Antibody Fv variants against an AraC-type arabinose-binding domain

A tyrosine on a target loop stands out at this site, because both antibody chains meet around its ring. The target is an AraC-type arabinose-binding/dimerisation domain-containing protein, and the binder is an antibody Fv. Structures and effects alike are computed rather than measured, each effect coming from a comparison of predicted interfaces.

Target sequence: MPIPIIRLYTGDDGESHFEQTTIETEPHGDVVIMSGLQDCHEVQFAETASGGGYDWHNAPRRQYVITLTGTLEFTNRTGDTQLIRPGDILLAEDTTGGGHKWKLVDDQPWRRCYVHLESD

Starting design: VH: QVQLQQSGPRLVRPSQTLSLTCAISGDSNPNRRIYLSWIRQSPSRGLEWLGRTYYNSRWSDDYAVSVKSRITVNPDTSRNQFTLQLNSVTPEDTALYYCARSEEPWPEGPPFFQYWGQGTLVTVSS VL: QSALTQPASVSGSPGQSITISCTGTSSGGVYLMLVSWYQQHPDKAPKVLLYEDDKRASGVSSRFSGSKSGNTASLTISGLQAEDQADYHCSSQLNSNTWVFGGGTKLTVL

Co-folded model of the target and the binder:
């Protein structure tokens, strides 16, 4: 099975969109799947206290956002929403356009890891 | 504490290249990304962001659409400086030019202009 | 015309509170994102007051506060003082890795 991710990107309409997609993988024996290698620049950890949120902004750069705790609601300008839960991998690529906002929707802090990637 | 000191000519003739230098001093860097910008101010357009350069495994830049075809912002890490070059200037480029520095304040937050140079009034005139 | 609209001028008396607005224009797809505010005295470079809508920069008095609702950000100065007489600029990163500033607001302290 490929590894599921949520891709957040700027569409041709200039707005952020959410796409359910995957990281491509190959089997390695019977019980392991692996992706190829991917170059990255920096890893950064952050935590936002329960009740937190962040108003409209773009992704500062192309990056993975790996959620360890907390459940969030991400919203784009067209009113679509996407829940992000512990264990979800978000690929944030909406570095231009109308951007997104997010808020915590459970009573846990949002602990996450950012993996900074190359531009496409 | 961070200080930005500007230098460069105050008079440039039309069609020439405007070149300004910004020297950075007095810094103890946290482990954060630094953005180096040029901003100008005129009575008709107010404050106008022109462009920036920053290091993210390599030097990257972003430029305002209005000047993108004519502008270059170059880092000079050996002198702890960065420069503005604006080609093919016209009298509409007459303005007070500022350099500015930003530190990334939060993993997702946009940079804001924490530190400003003293300003250089550049007149484009025959 | 700036993509961020500010009133050209505002005035108040010492001790009063005043509010300066900064509104993104809806035409042309300009969205107001996280806003910063700058104070500029005559013949001086701008100085940052607020960032991320309502966070004060280091050393800025608690008399300066910020808020945002919809596509309008506000800077509030309470307990107005003579030295608050200056130009005030808002700025936002709108729809790209570029920045725009409002047209500026001249505050007069009467």
């Amino acid at each position: 099975m490929p590894i599921p991710i949520i891709r957040l990107y700027t569409g041709d309409d200039g707005e952020s969109h959410f796409e359910q997609t995957t990281i491509e993988t190959e089997p390695h024996g019977d019980v392991v799947i692996m992706s190829g290698l991917q170059d990255c620049h920096e890893v950064q950890f952050a935590e936002t206290a329960s009740g937190g949120g962040y108003d409209w902004h773009n992704a500062p750069r192309r990056q993975y956002v790996i959620t360890l705790t907390g459940t969030l609601e991400f919203t784009n300008r067209t009113g679509d929403t996407q829940l992000i839960r512990p264990g979800d991998i978000l690929l944030a690529e909406d570095t231009t356009g109308g951007g997104h906002k997010w808020k915590l929707v459970d009573d846990q802090p949002w602990r996450r890891c950012y993996v900074h990637l190359e531009s496409d | 504490q961070v200080q930005l000191q500007q230098s460069g000519p105050r008079l440039v003739r039309p069609s020439q290249t405007l070149s300004l230098t910004c020297a950075i001093s007095g810094d103890s860097n946290p482990n954060r990304r630094i953005y180096l910008s040029w901003i100008r101010q005129s009575p008709s357009r107010g404050l106008e962001w022109l462009g920036r350069t920053y290091y993210n495994s390599r030097w990257s830049d972003d430029y305002a659409v209005s000047v993108k075809s004519r502008i270059t912002v170059n880092p000079d890490t050996s002198r702890n400086q960065f420069t503005l070059q604006l080609n093919s200037v016209t009298p509409e480029d007459t303005a007070l030019y500022y350099c500015a520095r930003s530190e990334e304040p939060w993993p997702e937050g946009p940079p804001f202009f924490q530190y400003w140079g003293q300003g250089t009034l550049v007149t484009v005139s025959s | 015309q700036s993509a961020l609209t500010q009133p050209a001028s505002v005035s108040g008396s010492p001790g009063q509170s005043i509010t300066i607005s900064c509104t993104g224009t809806s035409s042309g797809g300009v969205y107001l994102m996280l806003v910063s505010w700058y104070q500029q005295h005559p013949d001086k470079a701008p100085k940052v007051l607020l960032y991320e809508d309502d966070k004060r920069a280091s050393g800025v008095s608690s008399r300066f506060s910020g808020s945002k609702s919809g596509n309008t950000a506000s800077l509030t100065i309470s307990g107005l003082q003579a030295e608050d007489q200056a130009d005030y600029h808002c700025s936002s990163q709108l729809n790209s890795n570029t920045w725009v500033f409002g047209g500026g607001t001249k505050l007069t302290v009467l």

Numbering is sequential along each chain and follows no antibody scheme. The tyrosine is target Tyr54, initially contacted by heavy-chain Trp106 and Gly109 and light-chain Leu34 and Glu52. Each mutant is built on, and compared with, the best design so far, called the incumbent.

The first mutant pairs heavy-chain Asn31→Lys with heavy-chain Tyr54→Ser. Predicted binding is essentially unaffected. These positions, in CDR-H1 and CDR-H2, make no consistent contact with the target before or after, which probably explains their tolerance. Heavy-chain Arg33 gains packing against target Arg61 and a hydrogen bond to target His116, to no evident benefit. The starting design remains the incumbent.

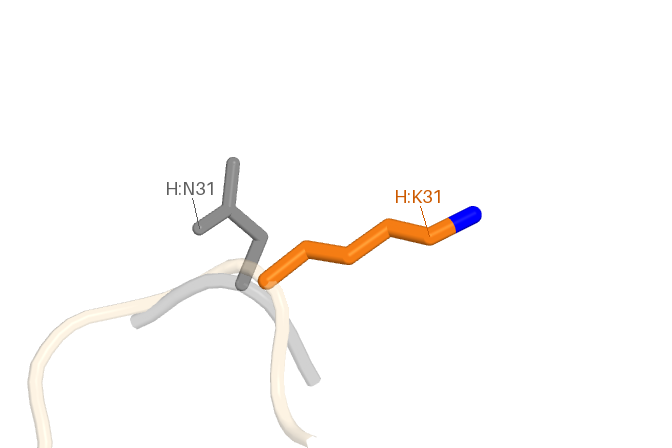
Heavy-chain Asn31→Lys, with the old side chain gray and the new one orange; target residues, blue in the close-ups, are too distant to appear here. The close-ups each come from a single predicted structure, whose polar contacts are dashed; the text goes by what most predictions agree on, which may be fewer bonds.

Taken on its own, light-chain Tyr31→Arg is predicted to favor binding. In CDR-L1, the tyrosine hydrogen-bonds to target Glu15 and lies against Glu15, Arg77 and Gly98. Arginine forms a salt bridge with Glu15 and still rests against Arg77. Pairing with the acid seems to outweigh the cost of bringing two positive side chains together. This mutant becomes the incumbent.

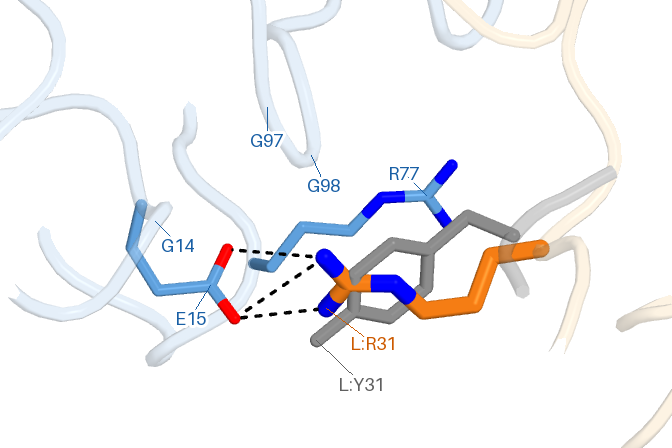
Light-chain Tyr31→Arg beside target Glu15, Arg77 and Gly98.

After heavy-chain Pro107→Val, the binder is expected to match the incumbent in affinity. This CDR-H3 proline touches target Ala46 in the incumbent, whereas valine leans on target Gln44 and Tyr114. Light-chain Met33 also loses contact with target Asn58. One compact, nonpolar side chain apparently substitutes for another against these strands. Proline stays.

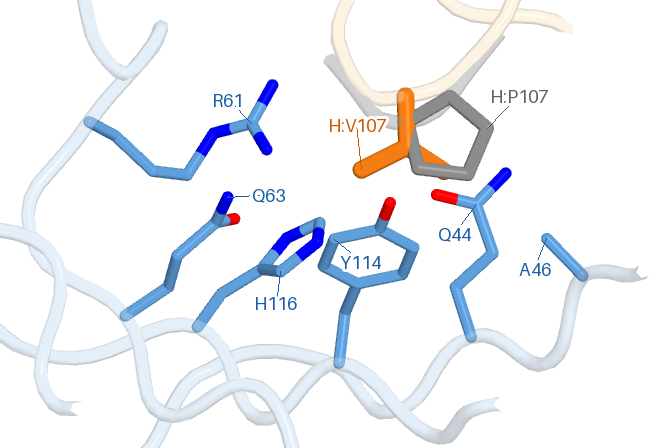
Heavy-chain Pro107→Val with target Gln44, Ala46 and Tyr114.

Given heavy-chain Gly109→Phe, the antibody is predicted to bind worse. The CDR-H3 glycine only grazes target Tyr54. Phenylalanine packs against that ring, but heavy-chain Glu108 loses its own contact with it. The added bulk may displace its neighbor, or the loop may need glycine's backbone freedom. The mutation is dropped.

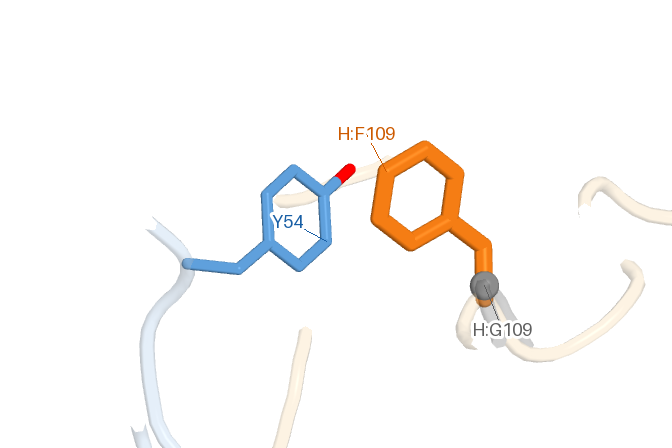
Heavy-chain Gly109→Phe next to target Tyr54.

Here heavy-chain Trp106→His is examined. Modelled binding is enhanced. Tryptophan in this CDR-H3 position makes only marginal contact with target Tyr54 in the incumbent, while histidine settles against it, suggesting that the smaller ring fits more easily. The gain comes although heavy-chain Glu108 loses its packing with target Tyr54, and light-chain Met33 with target Asn58. His106 joins light-chain Arg31 in the incumbent.

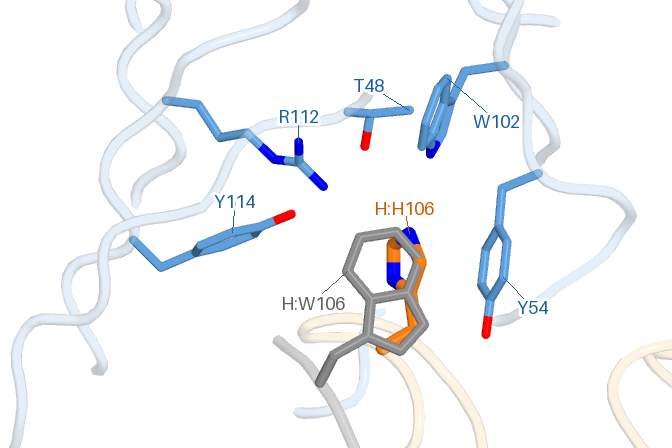
Heavy-chain Trp106→His among target Tyr54, Trp102, Arg112 and Tyr114.

By itself, heavy-chain Glu108→Asp appears neutral for predicted binding. The CDR-H3 glutamate hydrogen-bonds to target His57, Trp102 and Tyr114, and lies against Trp110 and Tyr114. The shorter aspartate keeps only the Tyr114 contacts, but adds a salt bridge to target Arg112 and packing with target Tyr54. The two acids seem to find different partners of similar worth. Glutamate is retained.

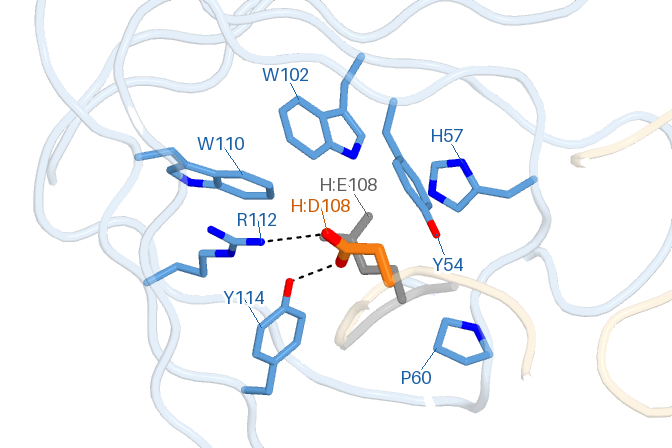
Heavy-chain Glu108→Asp with target His57, Trp102, Arg112 and Tyr114.

After light-chain Glu52→Tyr and Asn95→Arg, the binder shows a large loss in computed affinity. In the incumbent, Glu52 of CDR-L2 hydrogen-bonds to and packs against target Tyr54, and Asn95 of CDR-L3 touches target Thr96. The mutant cannot be placed reliably on the target, so its contacts are unknown. Either larger side chain could be disruptive, and neither can be singled out. Both mutations are discarded.

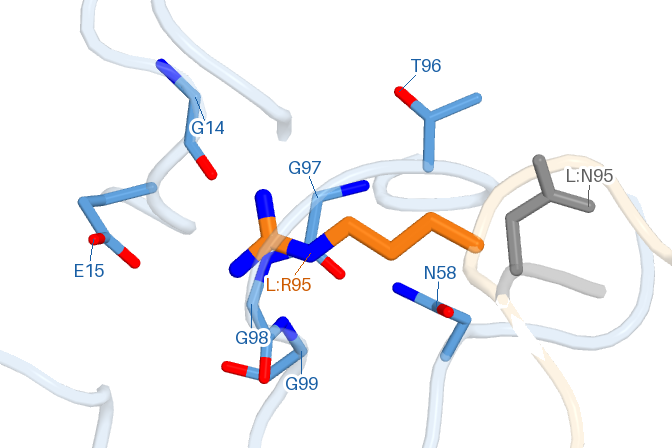
Light-chain Asn95→Arg, laid onto the earlier design's pose, near target Asn58, Thr96 and Gly97.

If given heavy-chain Ser57→Arg, the antibody is expected to bind no differently. The CDR-H2 serine touches and hydrogen-bonds to target His41. Arginine keeps the packing but exchanges the hydrogen bond for a salt bridge with target Glu118, apparently an even trade. The incumbent keeps serine.

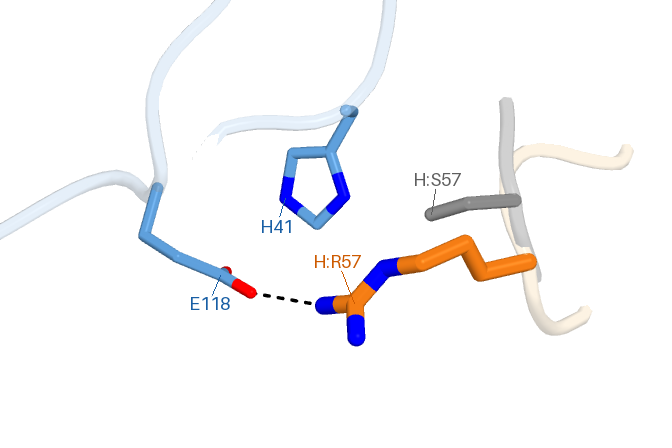
Heavy-chain Ser57→Arg with target His41 and Glu118.

Here heavy-chain Glu104→Gln is examined together with light-chain Arg31→Lys. Predicted binding is about the same. In CDR-H3, glutamine gives up the salt bridge to target Arg61 and finds no lasting partner. Lysine preserves the bridge to target Glu15 and the packing with Arg77, and heavy-chain Arg58 gains contact with target His41. Either positive residue may therefore serve opposite Glu15, and the Arg61 bridge may be dispensable, although opposing effects could cancel. Neither mutation is kept.

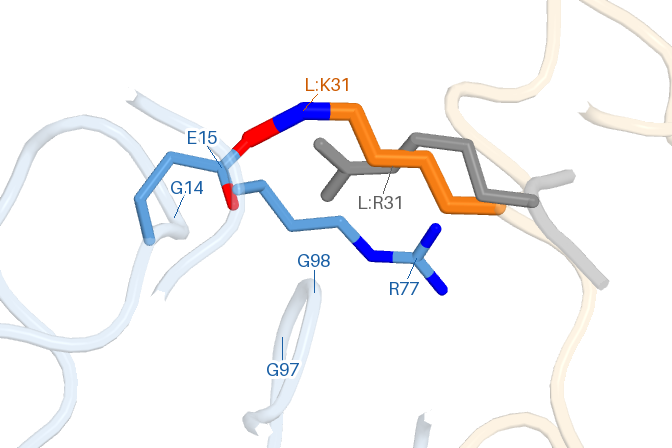
Light-chain Arg31→Lys beside target Glu15 and Arg77.

Taken together, heavy-chain Tyr35→Phe and light-chain Leu34→Phe appear binding-neutral in the prediction. The CDR-H1 tyrosine only brushes target Arg61, a contact that phenylalanine lacks. In CDR-L1, Leu34 lies against target Tyr54 and Asp55 and shares a backbone hydrogen bond with Trp56. Phe34 loses that bond but extends the packing to target His57. Heavy-chain Glu108 gains packing with target Tyr54, and the Gly109 backbone a hydrogen bond to it. The incumbent stands.

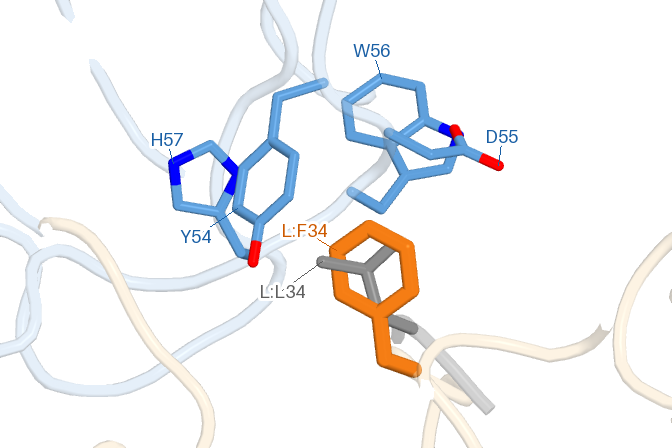
Light-chain Leu34→Phe in the double mutant, with target Tyr54, Asp55, Trp56 and His57.

After light-chain Leu34→Phe alone, modelled affinity is again level with the incumbent. The same exchange occurs, with the bond to target Trp56 lost and contact with His57 gained, and heavy-chain Glu108 again meets target Tyr54. There seems to be room for a ring here but no reward for it. The comparison also suggests that heavy-chain Tyr35→Phe matters little. Leucine stays.

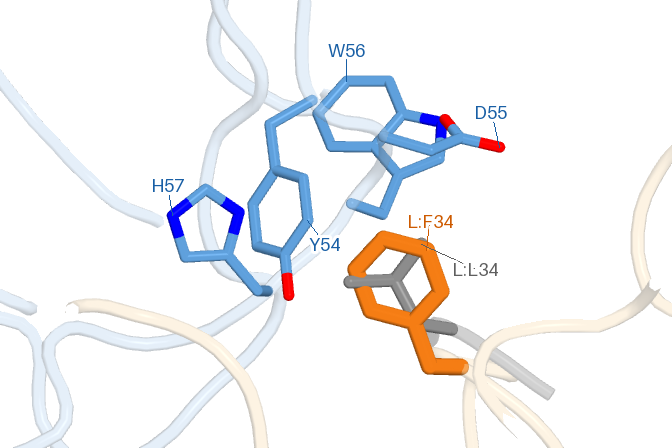
Light-chain Leu34→Phe alone, with target Tyr54, Asp55, Trp56 and His57.

With heavy-chain Pro107→Tyr, the antibody is predicted to bind far worse. In the current incumbent, proline sits against target Gln44 and Tyr114. Tyrosine loses Gln44 and scarcely reaches Tyr114, and new packing between heavy-chain Glu108 and target Tyr54 does not compensate. Since valine was tolerated, size is the likely problem. The mutation is rejected.

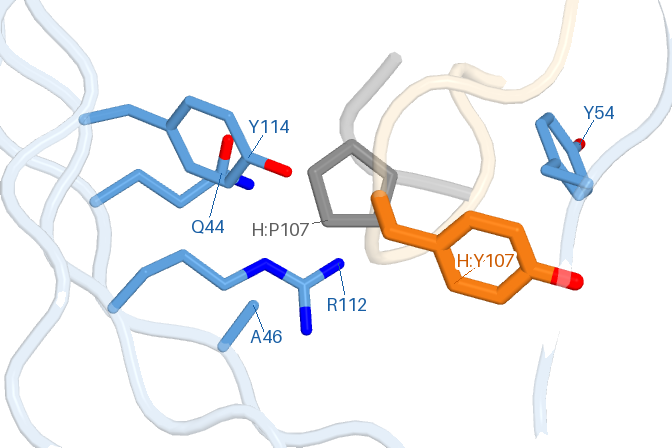
Heavy-chain Pro107→Tyr with target Gln44, Ala46, Tyr54 and Tyr114.

Here heavy-chain Pro107→Tyr is combined with light-chain Leu34→His. Computed binding is greatly diminished. This time the tyrosine does pack against target Gln44, Ala46 and Tyr114. Histidine keeps leucine's contacts with target Tyr54 and Asp55, and a hydrogen bond to the Asp55 backbone replaces the one to Trp56. These contacts do not explain the loss, but the tyrosine is the likelier cause, given its effect alone. The incumbent is unchanged.

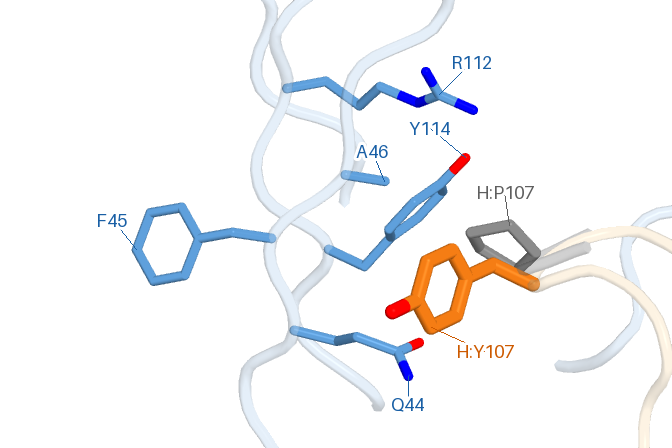
Heavy-chain Pro107→Tyr in the double mutant, with target Gln44, Ala46 and Tyr114.

As a pair, heavy-chain Pro105→Tyr and light-chain Ser96→Ala are predicted to favor binding. The CDR-H3 proline has no stable target contact, and tyrosine only skims target Tyr54. In CDR-L3, alanine retains serine's packing with target Pro60 and Thr95 and its backbone bond to Thr95, losing the hydroxyl's hydrogen bond.

Further changes lie elsewhere on the heavy chain. Glu104 swaps its salt bridge with target Arg61 for a hydrogen bond to target Gln44, Arg33 hydrogen-bonds to target His116, and Arg58 meets target His41. Removing proline may let CDR-H3 resettle, but neither mutation can be credited separately. Both enter the incumbent.

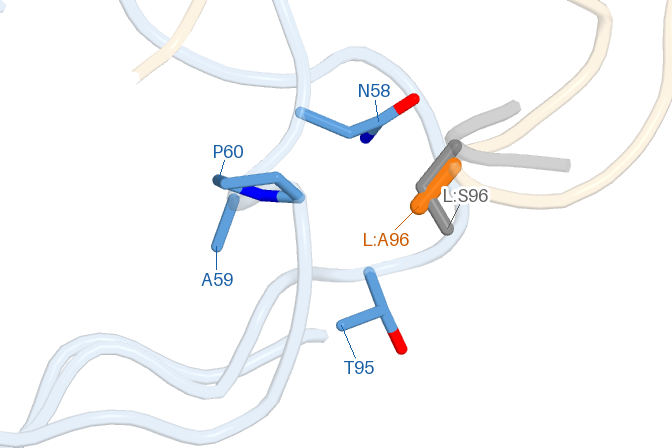
Light-chain Ser96→Ala near target Asn58, Ala59, Pro60 and Thr95.

After heavy-chain Glu108→Tyr, predicted affinity falls far below that of the incumbent. Tyrosine lies against target His57, Trp102 and Tyr114, but makes none of glutamate's hydrogen bonds to them and loses contact with target Tyr54. Heavy-chain Pro110 now touches that tyrosine, while heavy-chain Asn56 loses a backbone hydrogen bond to target His41. With aspartate tolerated, this aromatic patch seems to prefer a carboxylate that accepts hydrogen bonds over another bulky ring. Glutamate stays.

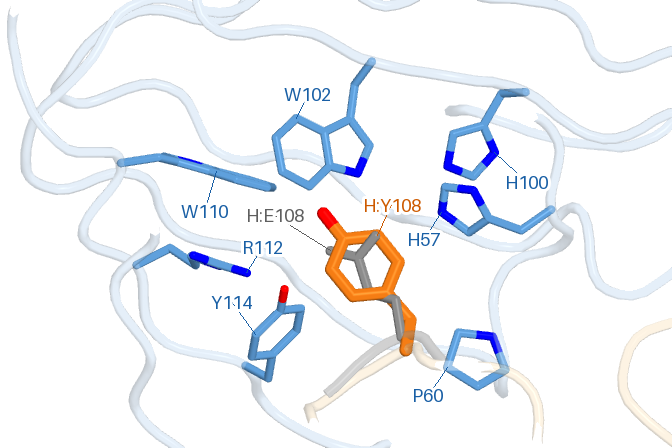
Heavy-chain Glu108→Tyr among target His57, Trp102, Arg112 and Tyr114.

Given heavy-chain His106→Ser and light-chain Met33→Gln, the antibody is expected to bind worse. Serine replaces ring packing against target Tyr54 with a hydrogen bond. In CDR-L1, glutamine keeps methionine's contacts with target Trp56 and His57, loses Gly98, and hydrogen-bonds to Asn58 and the Gly97 backbone. Heavy-chain Glu108 trades its bonds to target His57 and Trp102 for a salt bridge with Arg112, and the heavy-chain Gly109 backbone bonds to target Tyr54. The new polar contacts may not repay the lost packing and the cost of shedding water, though each mutation's share is unknown. Neither is carried forward.

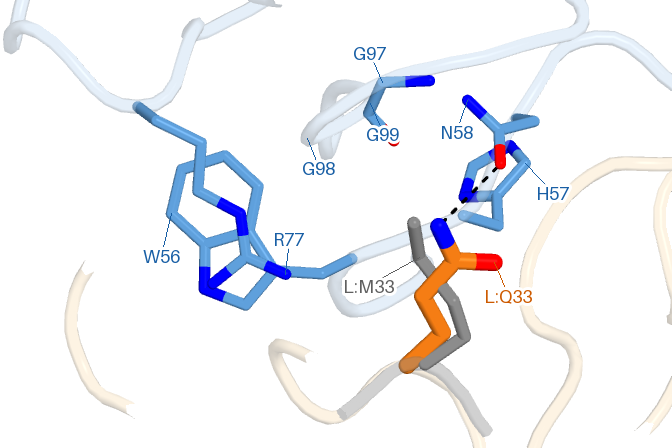
Light-chain Met33→Gln with target Trp56, His57, Asn58, Gly97 and Gly98.

The best design of the series carries heavy-chain Pro105→Tyr and Trp106→His with light-chain Tyr31→Arg and Ser96→Ala. It ranks far above the start in predicted binding, and its interface is modelled with confidence.

Final design: VH: QVQLQQSGPRLVRPSQTLSLTCAISGDSNPNRRIYLSWIRQSPSRGLEWLGRTYYNSRWSDDYAVSVKSRITVNPDTSRNQFTLQLNSVTPEDTALYYCARSEEYHPEGPPFFQYWGQGTLVTVSS VL: QSALTQPASVSGSPGQSITISCTGTSSGGVRLMLVSWYQQHPDKAPKVLLYEDDKRASGVSSRFSGSKSGNTASLTISGLQAEDQADYHCSSQLNANTWVFGGGTKLTVL

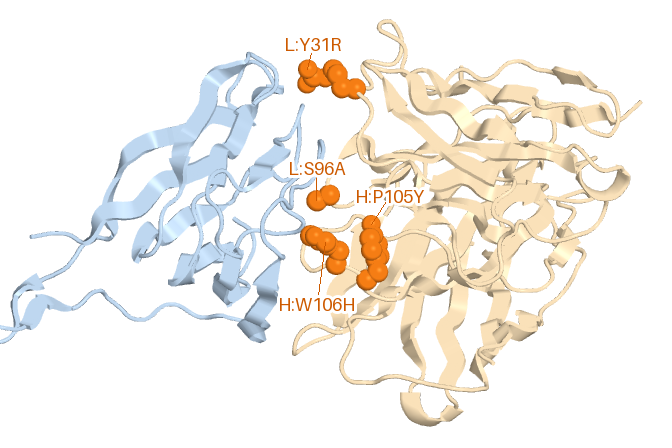
The final complex, with the target pale blue, the binder pale orange and the side chains that differ from the start as orange spheres.

Against this target, the predictions favor a closely fitted CDR-H3. Heavy-chain position 108 suits an acid, with glutamate reaching target His57, Trp102 and Tyr114. Position 107 suits a compact residue such as proline or valine, position 106 does better with histidine than tryptophan against target Tyr54, and position 109 does better with glycine than phenylalanine. Heavy-chain Tyr105 and light-chain Ala96 are supported only as a pair.

On the light chain, the predictions favor a positive side chain at position 31, facing target Glu15, and accept leucine or phenylalanine at 34. Met33, Glu52 and Asn95 contact the target's loops and are sensible to keep, although each was changed only in a double mutant. The clearest thing to avoid is a large aromatic side chain at heavy-chain positions 107 to 109. An added salt bridge or hydrogen bond should also be weighed against what it displaces, since such trades often bring no predicted gain here.